# Editing a minibinder against a Deinococcus universal stress protein

The target is a universal stress protein from Deinococcus.

Target sequence: MFKHIFVTTDGSPCGDAALPLAAGLADTCGAALTVAYVVPDLLAGHEGPYVRDYVQELAEAQEQGRSVLRRAATARPGTQTVLLDSRASTVARSLLRGAQTQGADLIVMSTHGRSGLGRLLLGSVAEEVTRHAAVPVLLVRAGDPAPQTSSSEAPA

Starting binder sequence: MSEEEIARALAKVFENMKEPKAPFVFESEGEPFDIEVFKEDDLTVVATPNGIYYFKDGKLIKKEN

Co-folded model of the target and the binder:
Amino acid sequence: MFKHIFVTTDGSPCGDAALPLAAGLADTCGAALTVAYVVPDLLAGHEGPYVRDYVQELAEAQEQGRSVLRRAATARPGTQTVLLDSRASTVARSLLRGAQTQGADLIVMSTHGRSGLGRLLLGSVAEEVTRHAAVPVLLVRAGDPAPQTSSSEAPA
Amino acid sequence: MSEEEIARALAKVFENMKEPKAPFVFESEGEPFDIEVFKEDDLTVVATPNGIYYFKDGKLIKKEN
């Protein structure tokens, strides 16, 4: 059984698709659950003259991350959260490092599916995580489960 | 964690959820592989490249290679 599950999200509906599965696995295994959000490096590839805008944008991105994590902790008491940053690094490397630091034995994350129904498409973050992870990675397709759930609930 | 233990955990999760329409990708020891979860009669079936696991009420009924 897994003992500590590490799930990541970017707060979008697609990025949140992994959260129900990770929570269900944690409940099933009696595992600890950590939800992670990585604040992207807003200057990646650009060292620009707009430092003031950068500080404001970073603060807003951090607050978004905290809001996402607070919702996760409120929705499932006992959920651990971590806000990570990716300065001078990649989102994937920050996730891998965070999972290792937390002692996770499973990483769960969503992939960004293609528009419409199709094959599972690995995003660049998911590809890098699966390539370098020292623990198993479970990828959840972001695009398919939500429309059926909404359809079955709405019209009755 | 063994493949059977993973399959059992997934089957239990999907007892309360709609089955996914596309495979999950599970990566372990450097090799990704697809896992499919679906319902057949009153069984929850977890298909992997290494075996097909049939669960009923959280219990492994049958495994096929």
């Amino acid at each position: 059984m897994f003992k500590h599950i590490f799930v990541t999200t970017d707060g979008s509906p697609c990025g949140d698709a992994a959260l129900p599965l990770a929570a269900g696995l944690a409940d099933t295994c009696g595992a600890a659950l950590t939800v992670a959000y990585v604040v992207p490096d807003l200057l990646a590839g650009h060292e620009g003259p707009y430092v003031r805008d950068y500080v404001q944008e970073l603060a807003e991105a951090q607050e978004q991350g905290r809001s996402v994590l607070r919702r996760a902790a409120t929705a499932r008491p006992g959920t651990q959260t971590v806000l990570l940053d990716s300065r001078a690094s990649t989102v994937a490397r920050s996730l891998l490092r965070g999972a290792q630091t937390q002692g996770a034995d499973l990483i769960v994350m969503s992939t960004h599916g293609r528009s419409g129904l199709g094959r599972l498409l690995l995003g660049s973050v998911a590809e890098e995580v699966t390539r370098h992870a020292a623990v198993p990675v479970l990828l959840v397709r972001a695009g398919d489960p939500a429309p059926q759930t909404s359809s079955s609930e709405a019209p009755a | 964690m063994s493949e059977e233990e993973i399959a059992r955990a997934l089957a239990k999760v999907f007892e309360n959820m709609k089955e996914p329409k596309a495979p999950f990708v599970f990566e372990s020891e450097g090799e990704p592989f697809d896992i499919e979860v679906f319902k057949e009669d009153d069984l929850t079936v977890v298909a992997t490249p290494n075996g097909i696991y049939y669960f009923k009420d959280g219990k492994l009924i049958k495994k096929e290679n």

Every structure and binding outcome here is a computed prediction, not a measurement.

## Step 1: p.Lys21Ser

Problem: The starting binder is the template, the best design so far, and has no reliably modelled position on the target. Its Lys21, in a loop, therefore has no known partner. Is p.Lys21Ser predicted to be better, worse or a tie?

Solution: A tie. The binder's placement remains uncertain, so trading this long, positive side chain for a small polar one supplies no evident anchor. The template stays.

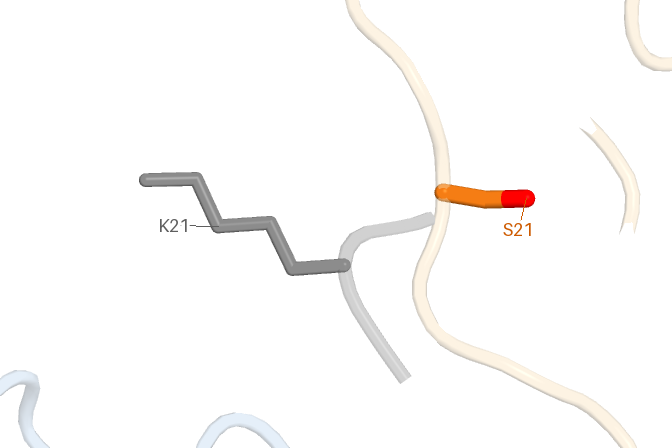
The p.Lys21Ser edit, with the old side chain in gray and the new in orange; target residues, blue in these close-ups, are too distant to appear here. The close-ups each come from a single predicted structure, whose polar contacts are dashed; the discussion ignores those that don't recur across predictions.

## Step 2: p.Ala22Glu + p.Phe24Met

Problem: Binder Ala22 lies in a loop and Phe24 in the first strand, neither with dependable contacts. Does p.Ala22Glu + p.Phe24Met make the binder stickier in the prediction?

Solution: No, it is predicted to be less sticky, and the pair is dropped. It adds a negative charge and removes an aromatic ring, but with no trustworthy placement, contacts cannot show which matters.

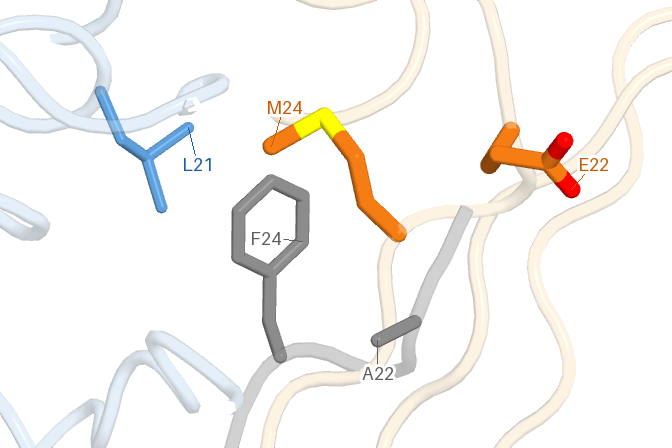
The p.Ala22Glu + p.Phe24Met edits, with target Leu21.

## Step 3: p.Glu19Asp + p.Pro23Lys

Problem: Binder Glu19 and Pro23 are loop residues without established partners. Is predicted binding improved by p.Glu19Asp + p.Pro23Lys?

Solution: It appears not; little changes. Shortening an acidic side chain and replacing a rigid proline with flexible lysine leaves the complex just as unresolved. Neither edit is kept.

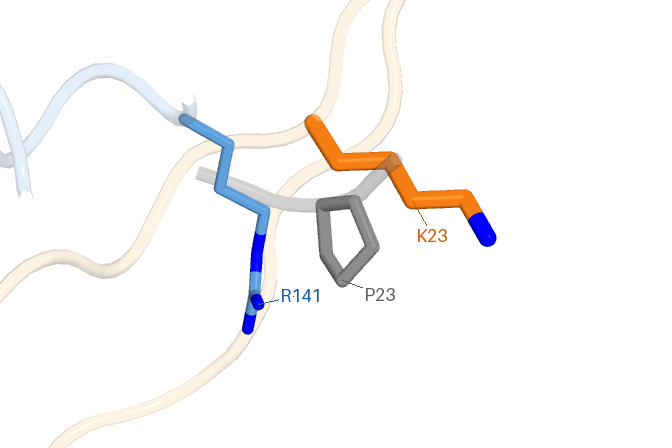
The p.Pro23Lys edit, with target Arg141.

## Step 4: p.Ile6Ala + p.Met17Tyr

Problem: Binder Ile6 sits in the first helix and Met17 in a loop, and neither can yet be assigned a contact. Is p.Ile6Ala + p.Met17Tyr worth pursuing for predicted binding?

Solution: No, it is predicted to bind worse. Alanine removes nonpolar surface while tyrosine adds a bulky ring, but the placement is still too uncertain to blame either. The starting binder remains the template.

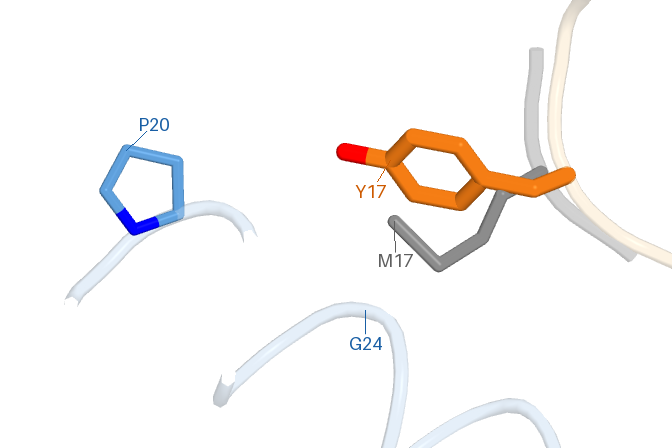
The p.Met17Tyr edit, with target Pro20 and Gly24.

## Step 5: p.Glu27Trp

Problem: Binder Glu27 is a charged residue in the first strand, also with no known partner. Does p.Glu27Trp hurt predicted binding?

Solution: No, it helps, and this variant becomes the template. The binder now takes a credible position, with Trp27 resting against target Pro136, in the loop leading into the target's Val137 to Val140 strand. Flat aromatic rings sit well against proline, which may provide a foothold. Removing glutamate's charge beside a largely nonpolar patch could matter too.

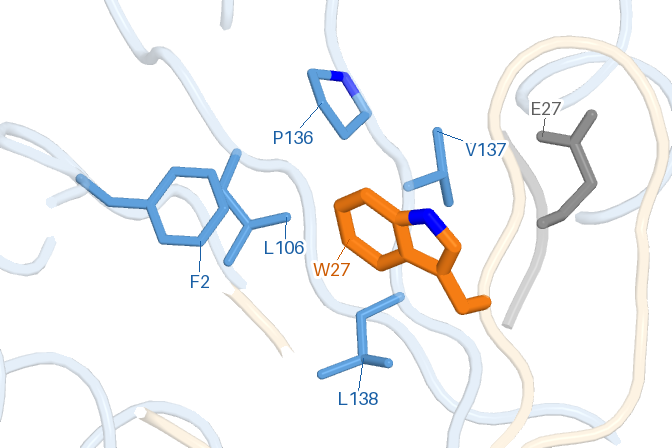
The p.Glu27Trp edit, with target Phe2, Leu106, Pro136, Val137 and Leu138.

## Step 6: p.Phe24Ala + p.Trp27Ser

Problem: In the template's first strand, Phe24 grazes target Leu139 and Val140, while Trp27 leans on target Pro136. Is p.Phe24Ala + p.Trp27Ser predicted to be a stronger binder?

Solution: No, a weaker one, and it no longer settles reliably on the target. Removing both rings may leave too little nonpolar surface to hold the strand in place, though the loss cannot be assigned to either edit. The Trp27 template stays.

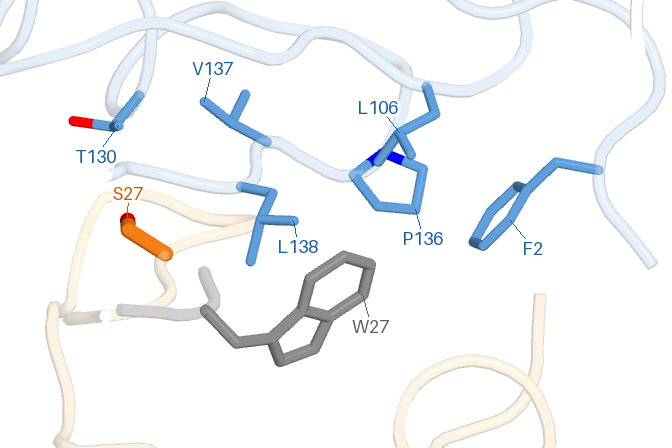
The p.Trp27Ser edit, with target Phe2, Leu106, Thr130 and Pro136 to Leu138.

## Step 7: p.Phe24Gln

Problem: Binder Phe24 makes only glancing contact with target Leu139 and Val140. Would you tag the prediction for p.Phe24Gln as better, worse or a tie?

Solution: A tie, so the template is unchanged. Gln24 lies against target Arg141 and hydrogen-bonds to it, including between their backbones, while binder Ser28 gains contact with target Thr130. These interactions plausibly make up for the missing ring. In this template, position 24 need not be aromatic.

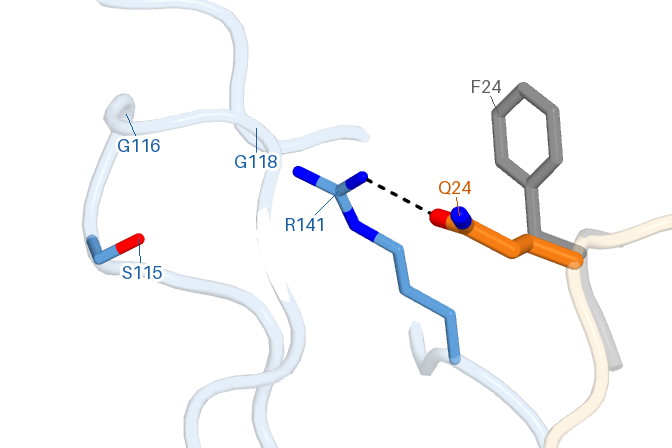
The p.Phe24Gln edit, with target Ser115, Gly116, Gly118 and Arg141.

## Step 8: p.Phe24Lys + p.Val25Ser

Problem: Next to binder Phe24, which brushes target Leu139 and Val140, Val25 lightly meets target Leu138 and Leu139. Is p.Phe24Lys + p.Val25Ser expected to make the binder stickier?

Solution: No, it is predicted to be far less sticky, with no dependable placement, and is discarded. Lysine may bring a positive charge near target Arg141, and serine gives up valine's nonpolar surface and strong preference for strands. Either or both could be responsible.

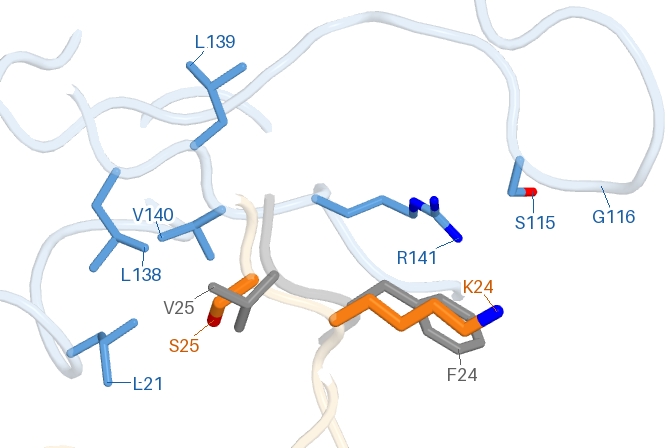
The p.Phe24Lys + p.Val25Ser edits, with target Leu21 and Leu138 to Arg141 among the residues shown.

## Step 9: p.Leu10Tyr + p.Phe24Met

Problem: Binder Leu10, in the first helix, nestles against Leu21 in a target helix, and binder Phe24 skims target Leu139 and Val140. Does p.Leu10Tyr + p.Phe24Met improve the modelled binding?

Solution: It appears not; predicted binding worsens and the placement becomes uncertain. Tyrosine may be too large or polar for a spot where leucine meets leucine. However, Met24 was also part of the setback in step 2, so tyrosine cannot be singled out. Both edits are dropped.

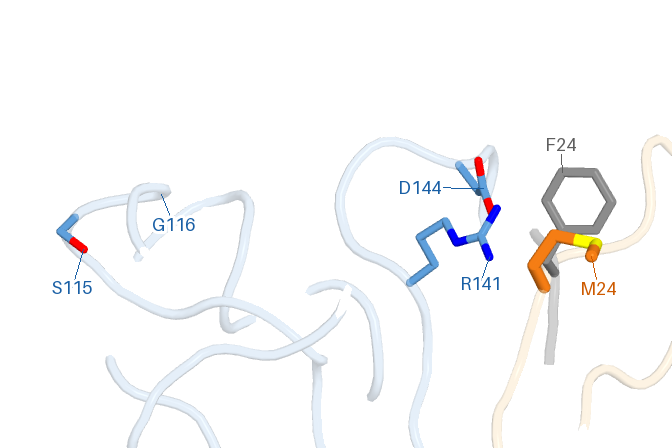
The p.Phe24Met edit, with target Ser115, Gly116, Arg141 and Asp144.

## Step 10: p.Phe26Leu

Problem: Binder Phe26, in the first strand, just reaches target Val137 and Leu138. Is p.Phe26Leu worth pursuing, going by the prediction?

Solution: Not for binding, which is predicted to be about the same. Leu26 fits against target Leu120 and Leu139 and forms a backbone hydrogen bond with Leu139. Leucine probably serves because it keeps the position nonpolar, but the new contacts bring no net gain. The template keeps Phe26.

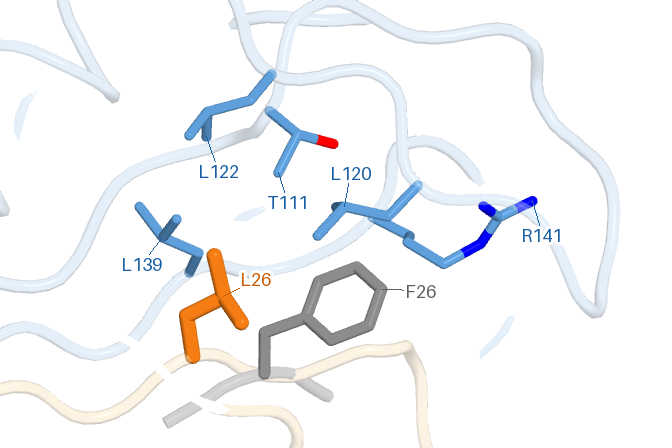
The p.Phe26Leu edit, with target Thr111, Leu120, Leu122, Leu139 and Arg141.

## Step 11: p.Pro32Trp

Problem: Binder Pro32 sits in a loop with no consistent target contact. Does p.Pro32Trp hurt the computed binding?

Solution: No, predicted binding is essentially unchanged. Trp32 reaches target Leu122, Thr130 and Leu139, but the binder shifts and its Val13 loses touch with target Leu21. The gain in one place may be cancelled by the loss in another. The edit is not carried forward.

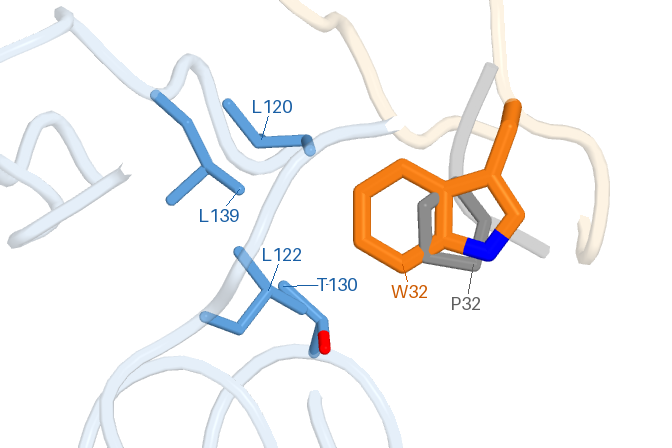
The p.Pro32Trp edit, with target Leu120, Leu122, Thr130 and Leu139.

## Step 12: p.Phe26Asp

Problem: Binder Phe26 again has only slight contact with target Val137 and Leu138. Is the p.Phe26Asp variant a stronger binder in the prediction?

Solution: No, it is predicted to be much weaker and has no reliable position, so it is rejected. Since leucine was tolerated here, losing the ring is unlikely to be the whole cause. More probably, aspartate's charge is costly to bury among nonpolar residues, and its poor fit to strands adds to the damage.

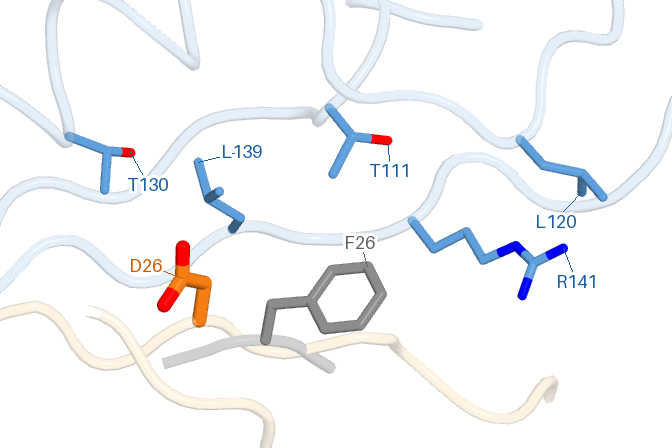
The p.Phe26Asp edit, with target Thr111, Leu120, Thr130, Leu139 and Arg141.

## Step 13: p.Phe24Ala + p.Trp27Gln

Problem: Binder Phe24 grazes target Leu139 and Val140, and binder Trp27 rests on target Pro136. Is the prediction for p.Phe24Ala + p.Trp27Gln better, worse or a tie?

Solution: Worse, with the binder's placement again in doubt. Glutamine is longer than the serine of step 6, yet the outcome is similar. Both variants carry Ala24 and lack Trp27, so they cannot separate those two changes. The template stays.

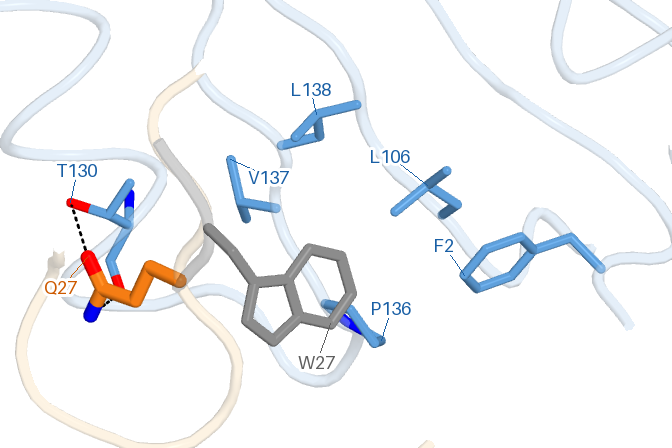
The p.Trp27Gln edit, with target Phe2, Leu106, Thr130 and Pro136 to Leu138.

## Step 14: p.Ile6Lys

Problem: Ile6, in the binder's first helix, sits against target Phe2. Does p.Ile6Lys make the modelled binder stickier?

Solution: No, it is predicted to be less sticky and loses its defined position. Isoleucine offers a compact, oily surface to the phenylalanine ring, whereas lysine's charged tip prefers water. This lone edit suggests that the helix needs a nonpolar contact here, and Ile6 is retained.

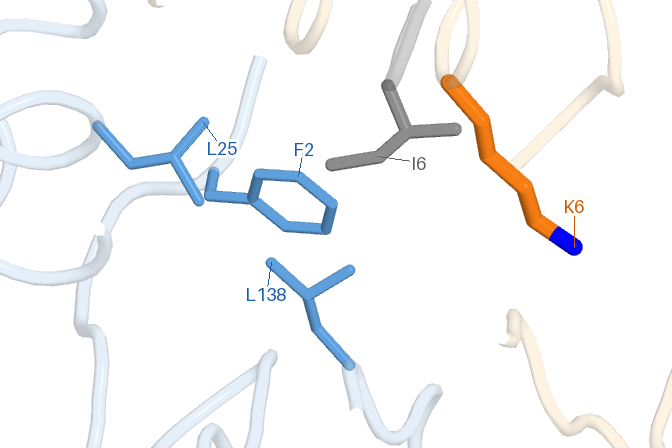
The p.Ile6Lys edit, with target Phe2, Leu25 and Leu138.

## Step 15: p.Ile6Ser + p.Phe26Met

Problem: Binder Ile6 contacts target Phe2, while binder Phe26 brushes target Val137 and Leu138. Is predicted binding improved by p.Ile6Ser + p.Phe26Met?

Solution: It appears not; it worsens, and the pair is dropped. Ser6 only skims target Phe2, while Met26 keeps the same faint contacts as phenylalanine. The thinner contact at position 6 is the likelier cause, consistent with step 14, although methionine may contribute.

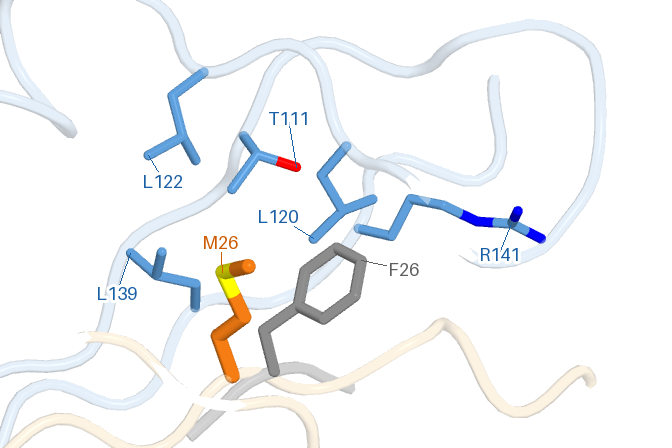
The p.Phe26Met edit, with target Thr111, Leu120, Leu122, Leu139 and Arg141.

## Step 16: p.Trp27Ser + p.Glu36Asp

Problem: Binder Trp27 leans on target Pro136, and Glu36, in the binder's second strand, has no lasting target contact. Do the predictions make p.Trp27Ser + p.Glu36Asp worth pursuing?

Solution: Yes, it is predicted to bind far better and becomes the template. Ser27 forms a backbone hydrogen bond with target Val137, while Asp36 has no steady partner. The binder's Pro23 backbone now hydrogen-bonds to target Arg141, its Phe24 gains target Leu138, and its Ser28 meets target Pro136. Binder Val13 loses target Leu21.

A smaller residue at 27 may let the binder's strand lie closer along the target's. Serine also appeared in step 6, but with Ala24, which suggests that this arrangement depends on Phe24. Asp36 is another difference, however, so neither edit earns sole credit.

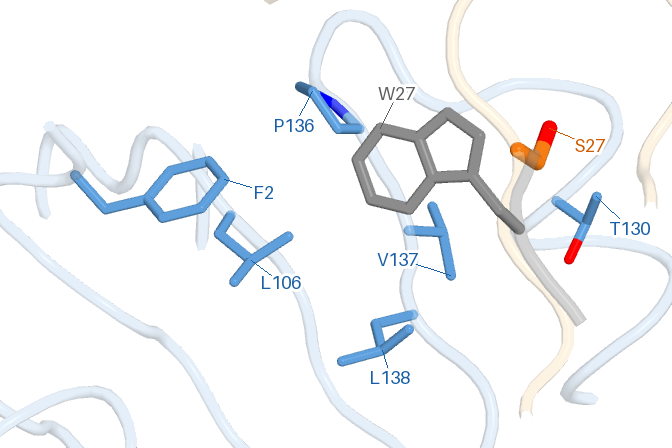
The p.Trp27Ser edit, with target Phe2, Leu106, Thr130 and Pro136 to Leu138.

## Step 17: p.Phe24Met + p.Phe26Ile

Problem: In the new template, Phe24 presses against target Leu21, Leu138 and Val140, and Phe26 against target Pro136 and Leu138. Does p.Phe24Met + p.Phe26Ile hurt predicted binding?

Solution: Yes, badly, and the binder can no longer be placed with confidence. Both replacements are nonpolar, so oiliness alone seems insufficient. The broad rings may fill this surface in a way that flexible methionine and branched isoleucine together cannot. The template keeps both phenylalanines.

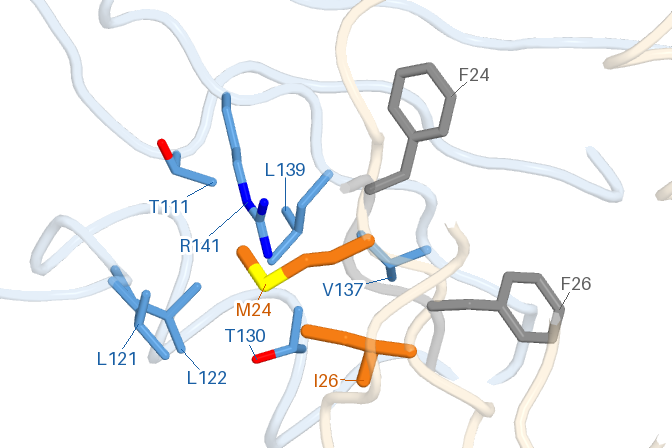
The p.Phe24Met + p.Phe26Ile edits, with target Thr130, Val137, Leu139 and Arg141 among the residues shown.

## Step 18: p.Ser28Asp + p.Ala47Arg

Problem: Binder Ser28, in the loop after the first strand, touches target Pro136, while Ala47, in the third strand, has no regular target contact. Is p.Ser28Asp + p.Ala47Arg predicted to be a stronger binder?

Solution: Yes, stronger, and both edits are kept. Asp28 still touches target Pro136, and Arg47 has no steady partner on the target. The contacts do not explain the gain or reveal which edit provides it.

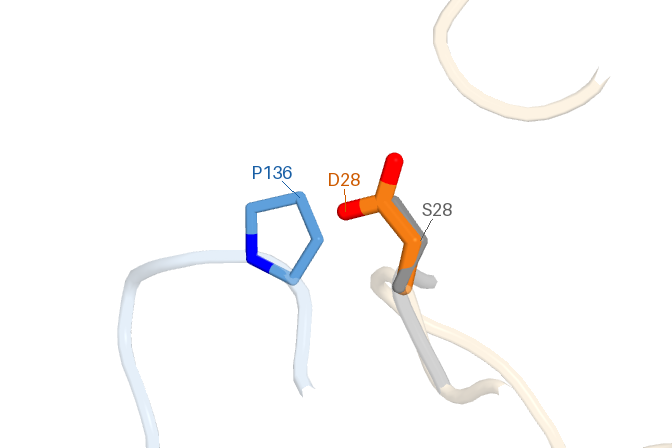
The p.Ser28Asp edit, with target Pro136.

## The resulting design

The best design comes from step 18 and differs from the start by p.Glu27Ser + p.Ser28Asp + p.Glu36Asp + p.Ala47Arg. It is predicted to bind far better than the starting binder, with a confidently modelled interface.

Final binder sequence: MSEEEIARALAKVFENMKEPKAPFVFSDEGEPFDIDVFKEDDLTVVRTPNGIYYFKDGKLIKKEN

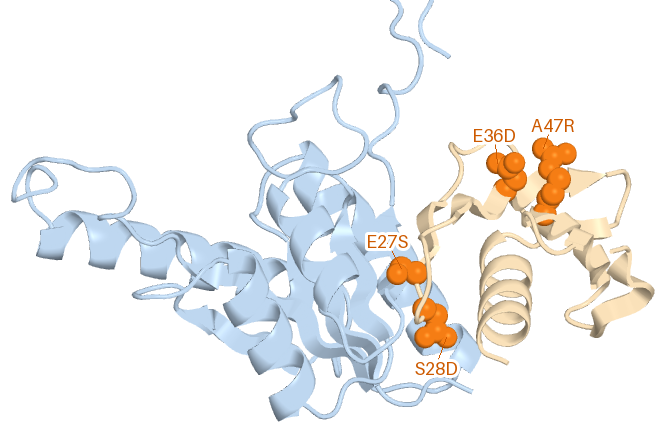
The whole final complex, with the target in pale blue, the binder in pale orange and the side chains that differ from the start as orange spheres.

## What this target wants from a binder

The predictions favor a binder strand running alongside the target's Val137 to Val140 strand. Backbone hydrogen bonds join binder Val25 to target Leu139 and binder Ser27 to target Val137. Binder Phe24 covers target Leu21, Leu138 and Val140, and binder Phe26 covers target Pro136 and Leu138. With both rings present, and alongside Asp36, small serine is favored over tryptophan at 27.

They also favor a helix with a nonpolar face. Binder Ile6 meets target Phe2 and Leu138, binder Leu10 and Phe14 meet target Leu21, and binder Val13 meets target Gly24 and Leu25. Polar groups suit the edges: binder Glu5 hydrogen-bonds to the backbone of target Met1 and Phe2, while target Arg141 forms a hydrogen bond with the binder's Pro23 backbone and a salt bridge with binder Asp34.

The predictions argue against lysine at binder position 6, aspartate at 26, and replacing Phe24 and Phe26 together. Shrinking Ile6 or making both 24 and 25 polar also looks unfavorable, though that evidence comes from paired edits. Extra contacts alone, as with Gln24, Leu26 and Trp32, bring no predicted gain.